The target was a DUF3990 domain-containing protein from the Bacillus cereus group, possibly a single domain of it.

Target sequence: MQFDPQRFFYHGTVDIFGNLISEKIIIVKRKNKGVDFGSGFYLTTNLTKAKIWAKDKAKYAVMPASEVLELLQMTPRDFLSMKKELKPVVLKYRIKDHEKWLNLNNKIFTKESLNWKQHILEWRKRDDIPSEWDWTYGPVADGGINQQDYHLVKAIFGMDQMAVHNELRANELLELVEVIPC

Starting minibinder: MDPDDIDLAEYLDSFFQGPINGDEKANLEFDPEDPDKVILYLYERDGDGWKRYRFTYPRAEVEKM

A model of the two together, with the target as the first chain:
């Protein structure tokens, strides 16, 4: 699995979140389980998988963080009242300046390796944004949030992800080129 | 799964940024039978299927967020 900055990158979400993200990419500190590379803005080169992400977010809608609710001008009750009306969408991005992107601090995992497994387990349990690199790329992990044996962390075939941790660089270098309905 | 060990904020936090983890999923809904309650459904992968857990909380817990 090689990183190719010439690819399109897809983010699966729901319509109201997509409206916010289309104006500005926002990276919030995440407390919940299951983010493989820590808090960040996550994309994949696989459009089909991004559509599945979007449909899952619409179907398994929980509560957005208070910062997101504030931007939406919604209470928690407002969100719960409308959540059945959420529509899955995919945001399509390109990298505007490939050389500049590649020169940012980054971590690239090319395969299901011991280093990748250990990294996944470390960052799945942290609730912070990596401060020493701007983006992470590698296979999507299959396996439980509560998995403690790194030997049991497995890559999902054909599923890559890029987690962007630097909000300023994300907004500078990721260009939204299309909003795709699911 | 013990309801006293559940951090509701963990499951009420944003999925704004990334995909939902493949081994666990959640859904929060109004309780159709009790106007003062919400229901948290948790799904854990169990082989090729899912185990579903159901927890009920006062609506006030959600409205305090």
């Amino acid at each position: 699995m090689q990183f190719d900055p010439q690819r399109f990158f897809y983010h699966g979400t729901v319509d109201i979140f997509g409206n916010l993200i289309s104006e500005k990419i926002i990276i919030v500190k995440r407390k919940n389980k299951g983010v493989d590379f820590g808090s960040g803005f996550y994309l994949t080169t696989n459009l089909t998988k991004a559509k599945i992400w979007a449909k899952d977010k619409a179907k398994y809608a929980v509560m957005p963080a208070s910062e997101v609710l504030e931007l939406l001008q919604m209470t928690p009750r407002d969100f719960l009242s409308m959540k059945k009306e959420l529509k899955p969408v995919v945001l399509k991005y390109r990298i505007k300046d490939h050389e500049k992107w590649l020169n940012l601090n980054n971590k690239i995992f090319t395969k299901e390796s011991l280093n990748w497994k250990q990294h996944i387990l470390e960052w799945r349990k942290r609730d912070d944004i990596p401060s020493e690199w701007d983006w992470t790329y590698g296979p999507v992990a299959d396996g439980g949030i509560n998995q403690q044996d790194y030997h049991l962390v497995k890559a999902i075939f054909g599923m890559d992800q890029m987690a962007v941790h630097n909000e300023l660089r994300a907004n500078e270098l990721l260009e939204l080129v299309e909003v795709i309905p699911c | 799964m013990d309801p006293d060990d559940i951090d509701l904020a963990e499951y009420l936090d944003s999925f704004f940024q990334g995909p939902i983890n493949g081994d666990e999923k959640a859904n929060l809904e109004f309780d159709p039978e009790d106007p003062d309650k919400v229901i948290l459904y948790l799904y854990e992968r169990d082989g090729d299927g899912w185990k579903r857990y159901r927890f009920t909380y006062p609506r006030a817990e959600v409205e305090k967020m």

Every structure and binding effect below came from a prediction model and its assessment of the interface, with nothing measured.

## Candidate 1: Q17K

Binder Q17, in the first helix, lay against target V28 and hydrogen-bonded to its backbone. With Q17K, the predicted effect was strongly negative. The model could no longer place the binder with confidence, so K17 had no reliable contacts to read. A long, charged side chain was probably a poor replacement for a neutral amide here. The starting design remained the template, the best design so far, on which each candidate was built.

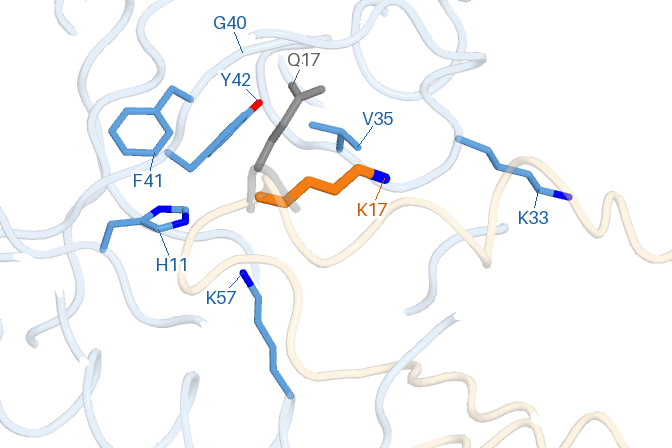
Q17K near target V28's neighbours G40, F41 and Y42, with the old side chain gray, the new one orange and target residues blue. Throughout, dashed lines are the polar contacts of just the one model drawn; the description keeps to bonds found in a majority of the models.

## Candidate 2: R59L

In the binder's second helix, R59 sat close to another positive charge, target R77. R59L outperformed the template in silico and was carried forward. The leucine packed against R77, which also gained a hydrogen bond to the backbone of binder P35 and a salt bridge with binder D36. Removing the repulsion likely let this arginine settle against the binder.

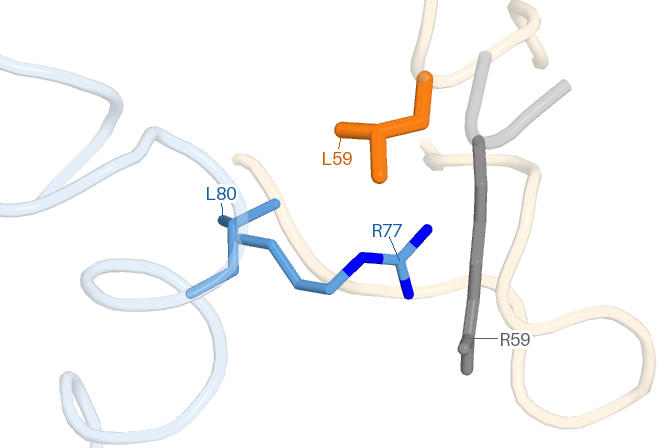
R59L beside target R77 and L80.

## Candidate 3: Y11V

Binder Y11, in the first helix, only grazed target V62. Y11V was predicted to be neutral and was not kept. Valine made the same marginal contact, while a few others came and went elsewhere, suggesting that the ring had contributed little to the interface.

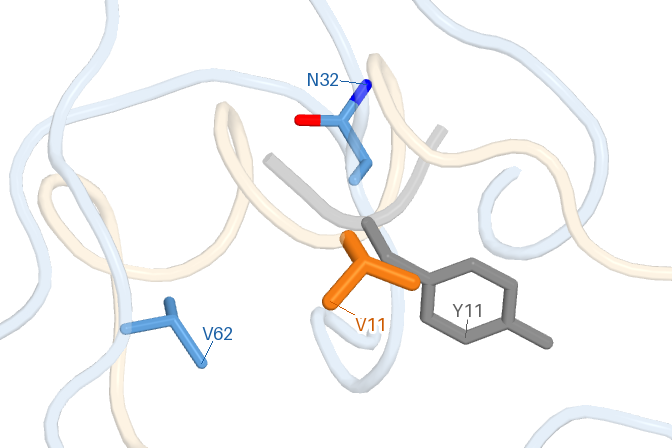
Y11V near target N32 and V62.

## Candidate 4: F16L and V38F

Binder F16 nestled among the hydrophobic target residues F17, I21, I26 and V68, while V38, on the binder's second strand, scarcely reached target L80. Together, F16L and V38F scored about level with the template, which stayed in place.

The binder shifted its pose. L16 met target I21, I26, I27 and F41 and formed a backbone hydrogen bond with Y42, while F38 packed against target L80. Binder Q17 lost its bond to target V28. Gains and losses may have cancelled, though neither substitution was tested alone.

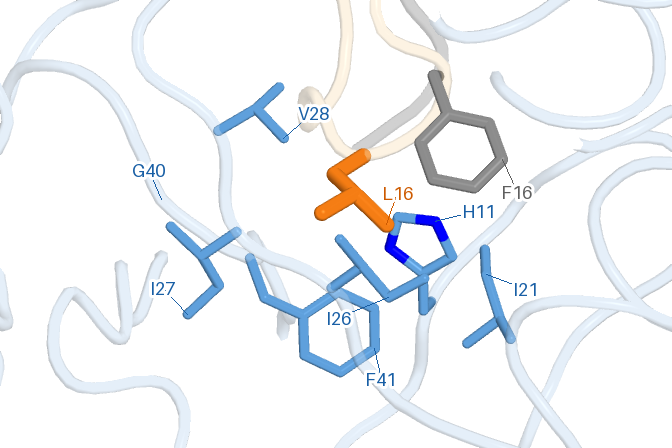
F16L among target I21, I26, I27 and F41.

## Candidate 5: E24Q and A26I

On the binder's first strand, E24 rested against target I145, and A26 lightly brushed target Y60 and V62. The combination of E24Q and A26I was inferior by the score and was dropped. I26 packed on target V62, but Q24 found no stable partner. Losing the acidic charge or crowding the strand could have been responsible; the contacts did not settle which.

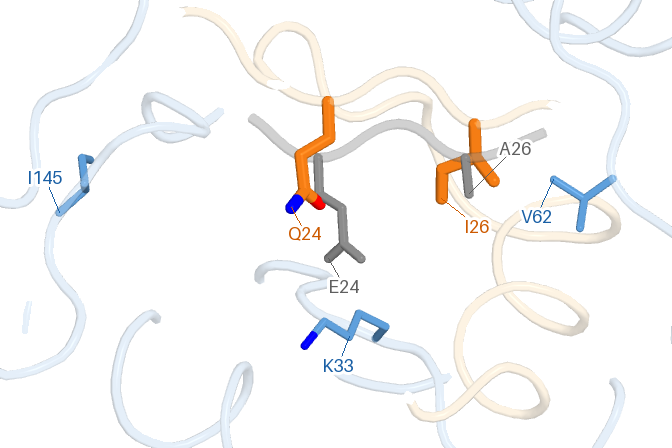
A26I and E24Q with target K33, V62 and I145.

## Candidate 6: E10T and F30L

Binder E10, in the first helix, touched target K31 and formed a salt bridge with K33. On the binder's first strand, F30 covered target R77, L80 and S81. E10T with F30L was predicted to be beneficial, and both entered the template.

T10 still touched target K33, and L30 retained target R77 and L80. Elsewhere, binder L12 gained target V62, and binder F15 gained target M63 and P64. The smaller side chains may have let the helix seat more closely, although the credit could not be divided between them.

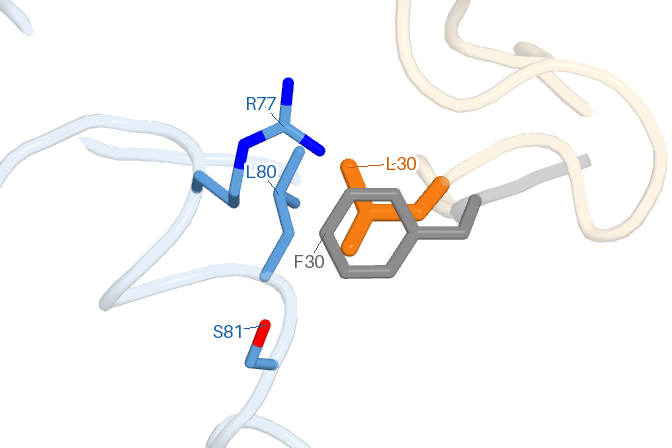
F30L against target R77, L80 and S81.

## Candidate 7: Q17N

Besides its contacts with target V28, binder Q17 now touched target G40 and made a backbone-to-backbone hydrogen bond with Y42. Shortening it through Q17N made no appreciable difference to the score, so glutamine stayed. N17 hydrogen-bonded to the backbones of target I26 and V28, packed on I27 and G40, and kept the Y42 bond. Unlike lysine, a neutral amide of either length seemed to suit this site.

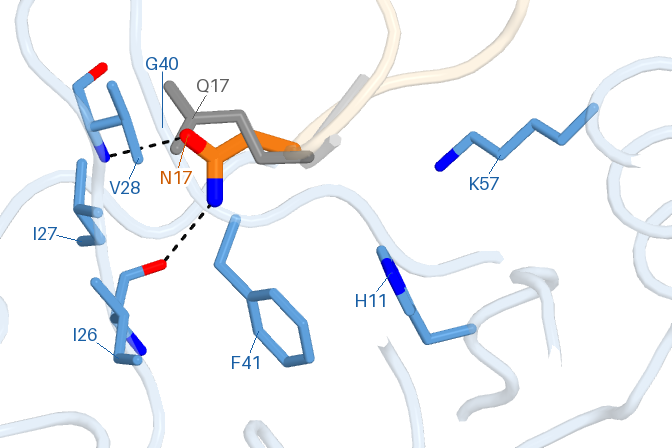
Q17N with target I26, I27, V28 and G40.

## Candidate 8: L30A

Binder L30 lay across target R77 and L80. L30A underperformed in silico and was set aside. Alanine lost R77 and hardly reached L80. Although an earlier candidate had done well with leucine in place of phenylalanine, a lone methyl group was apparently too little to cover this patch.

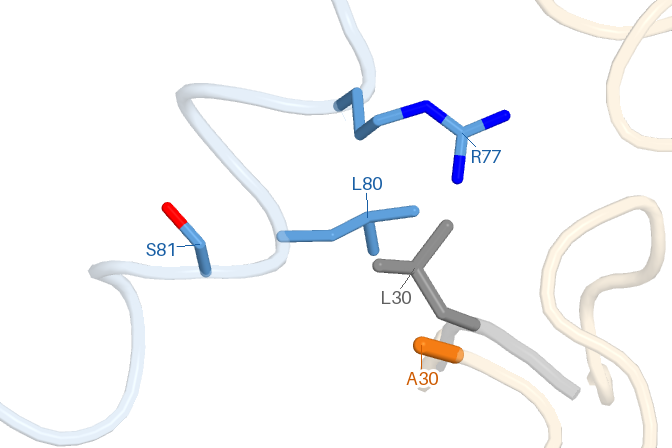
L30A facing target R77, L80 and S81.

## Candidate 9: Q17P

Binder Q17 linked to the target through both its side chain, at V28, and its backbone, at Y42. The predicted effect of Q17P was negative, and the template was unchanged. In a shifted pose, P17 packed on target H11 and Y42 without either hydrogen bond, and binder F15 left target K57 and A61. Proline has neither a side-chain amide nor a backbone NH, which plausibly explained the disruption.

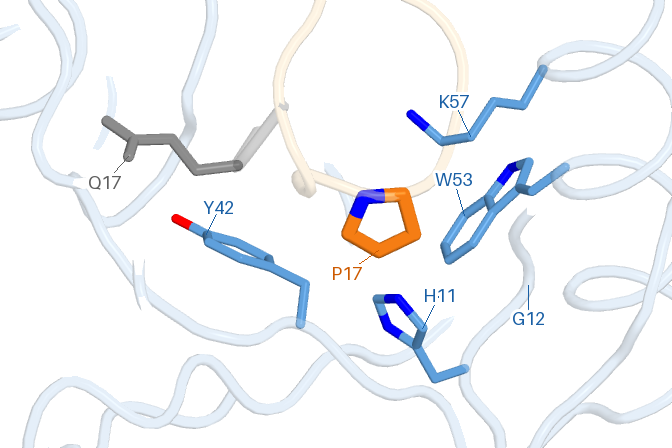
Q17P near target H11, Y42 and W53, with the old binder overlaid on the new pose.

## Candidate 10: N27V

On the binder's first strand, N27 hydrogen-bonded to target K83 and to the backbone of target K59. N27V proved superior by the score and became the new template. Valine gave up both bonds and packed against target Y60. Exposed hydrogen bonds compete with water and often add little, so nonpolar contact with the ring, along with valine's preference for strands, was probably worth more.

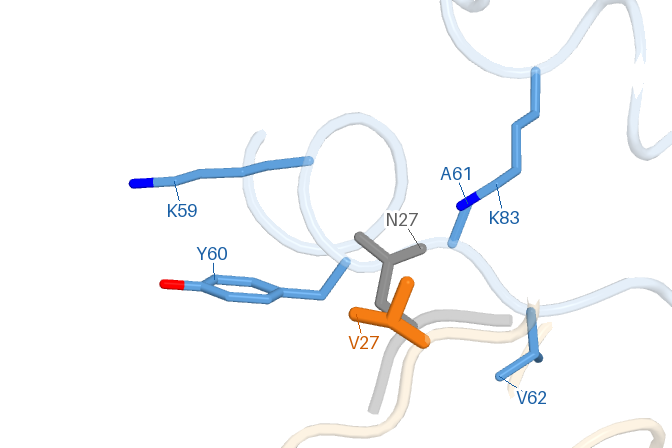
N27V beside target K59, Y60 and K83.

## Candidate 11: V27I

Binder V27 leaned on target Y60. The slightly larger V27I was neutral in silico, and valine was retained. Isoleucine packed against the same tyrosine and reached nothing new. Both residues are hydrophobic and branched near the backbone, so they likely did the same job.

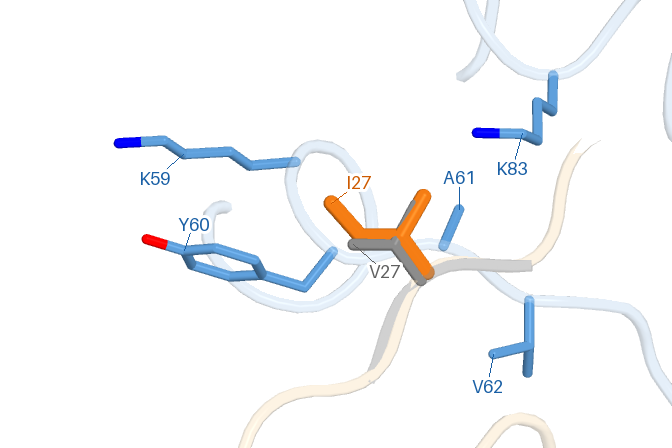
V27I next to target Y60 and A61.

## Candidate 12: L28V and E29D

Binder L28, on the first strand, paired backbones with target A61 and packed on target V62, M63 and L80. Its neighbour E29 made only glancing contact with target K83. L28V plus E29D was predicted to be deleterious, and neither was adopted.

V28 in the binder kept the A61 pairing and added a backbone hydrogen bond to target K83, but no longer reached target M63. D29 formed a salt bridge with K83. The lost packing may have outweighed these polar gains, though the two substitutions were not separated.

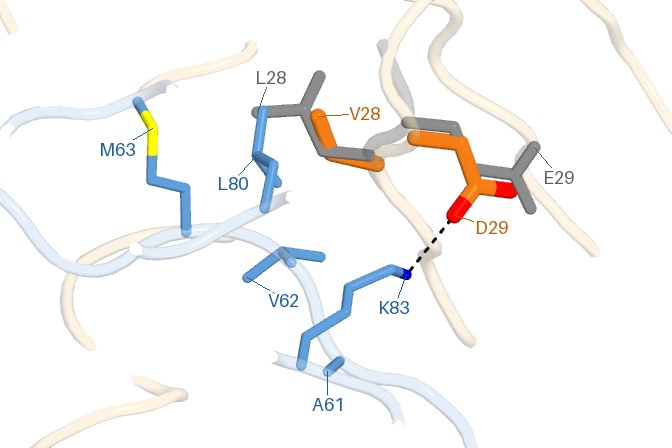
L28V and E29D with target A61, M63, L80 and K83.

## Candidate 13: F16W

Binder F16 occupied a hydrophobic pocket lined by target F17, I21, I26, V28 and V68. F16W was inferior to the template by the score and was discarded. Tryptophan kept target F17, I21 and V68 and picked up L20, but lost I26 and V28. Binder F15 also lost target M63. The larger ring probably had to sit differently, disturbing the packing around it.

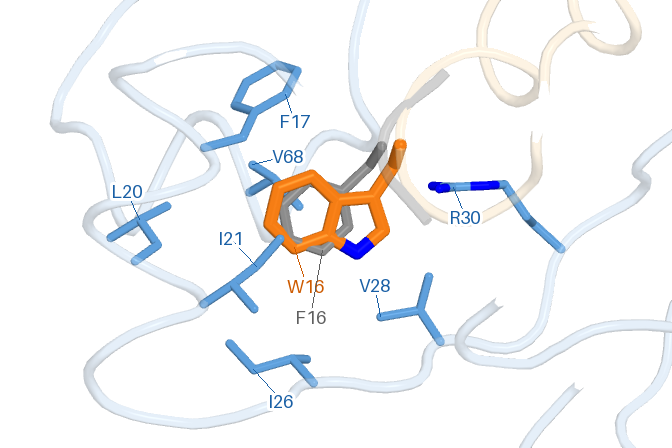
F16W among target F17, L20, I21, I26, V28 and V68.

## Candidate 14: D13F, S14I and G18E

In the binder's first helix, D13 skimmed target V28, R30, K31, N32 and A65, and S14 hydrogen-bonded to target N32. In the following loop, binder G18 made a backbone hydrogen bond to target K57. D13F, S14I and G18E together had a positive predicted effect, and all three joined the template.

F13 packed against target V28, R30 and A65, and I14 against target V35. E18 kept the K57 bond, lay against target V35 and Y42, and hydrogen-bonded to target S39 and the backbone of G40. Larger side chains appeared to fill underused space, but their individual contributions were unknown.

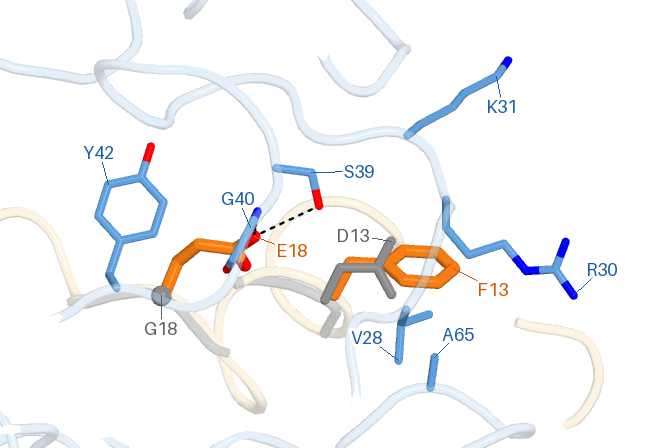
D13F and G18E with target V28, R30, S39, G40, Y42 and A65.

## Candidate 15: V27K

Binder V27 still had target Y60 as its partner. V27K underperformed by a wide margin in silico, so the template stood. The lysine touched Y60 and also target K59. Placing a positive charge beside that lysine, with target K83 nearby, likely introduced repulsion that valine and isoleucine had avoided.

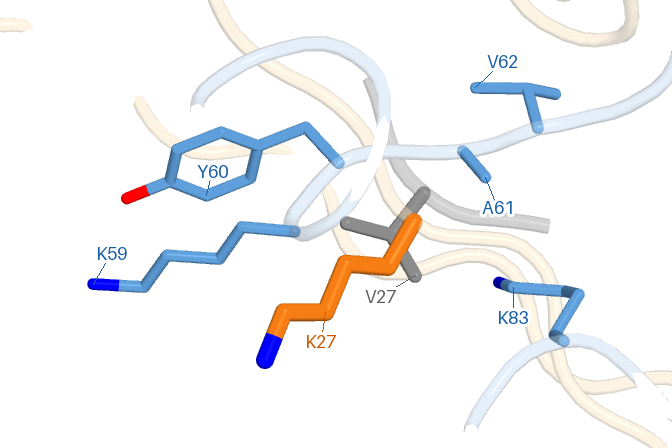
V27K near target K59, Y60 and K83.

## Candidate 16: P19V

Binder P19, in the loop after the first helix, sat against the aromatic rings of target Y42 and W53. P19V was predicted to be strongly deleterious and was rejected. Valine kept only W53, while binder Q17 lost a hydrogen bond to target S39 and binder L12 lost target V62 and A65. Proline probably both fitted the rings and held the loop in a shape that positioned the helix.

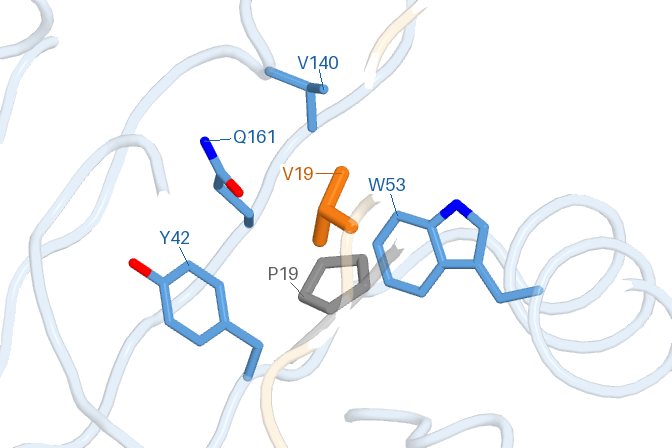
P19V by target Y42 and W53.

## What the predictions favor

Candidate 14 was the best design overall, carrying E10T, D13F, S14I, G18E, N27V, F30L and R59L. It was far superior to the starting design by the score, and its interface was predicted with confidence.

Final sequence: MDPDDIDLATYLFIFFQEPINGDEKAVLELDPEDPDKVILYLYERDGDGWKRYRFTYPLAEVEKM

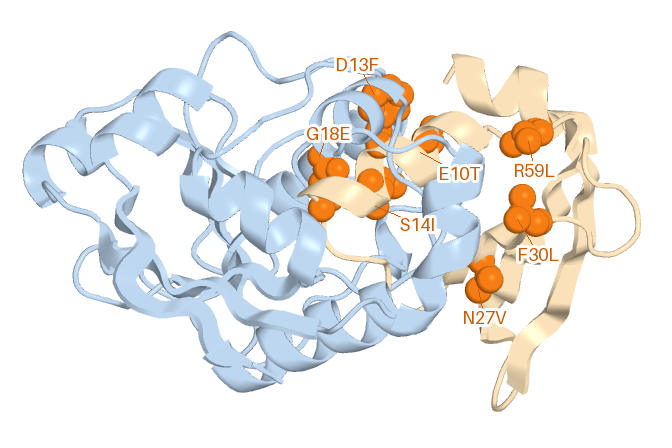
The final complex, with the target pale blue, the binder pale orange and side chains that differ from the start as orange spheres.

The predictions favored a hydrophobic first helix, with binder L12 and F15 along target V62 to P64, and binder F16 in the pocket around target I21 and V68. Binder position 17 suited a neutral amide that could bond to the backbone of target V28, and position 19 suited proline against target Y42 and W53. Binder F13, I14 and E18 were favored as a group.

Along the binder's first strand, the model preferred valine or isoleucine at 27 against target Y60, and leucine at 30 against target R77 and L80. Leucine at 28, reaching target M63, also looked worth keeping, on less direct evidence.

The predictions argued against positive charge at binder positions 17, 27 and 59, proline at 17, tryptophan at 16, valine at 19 and alanine at 30. Overall, they favored snug nonpolar packing and hydrogen bonds to the target's backbone, with positive side chains kept away from target K59 and R77.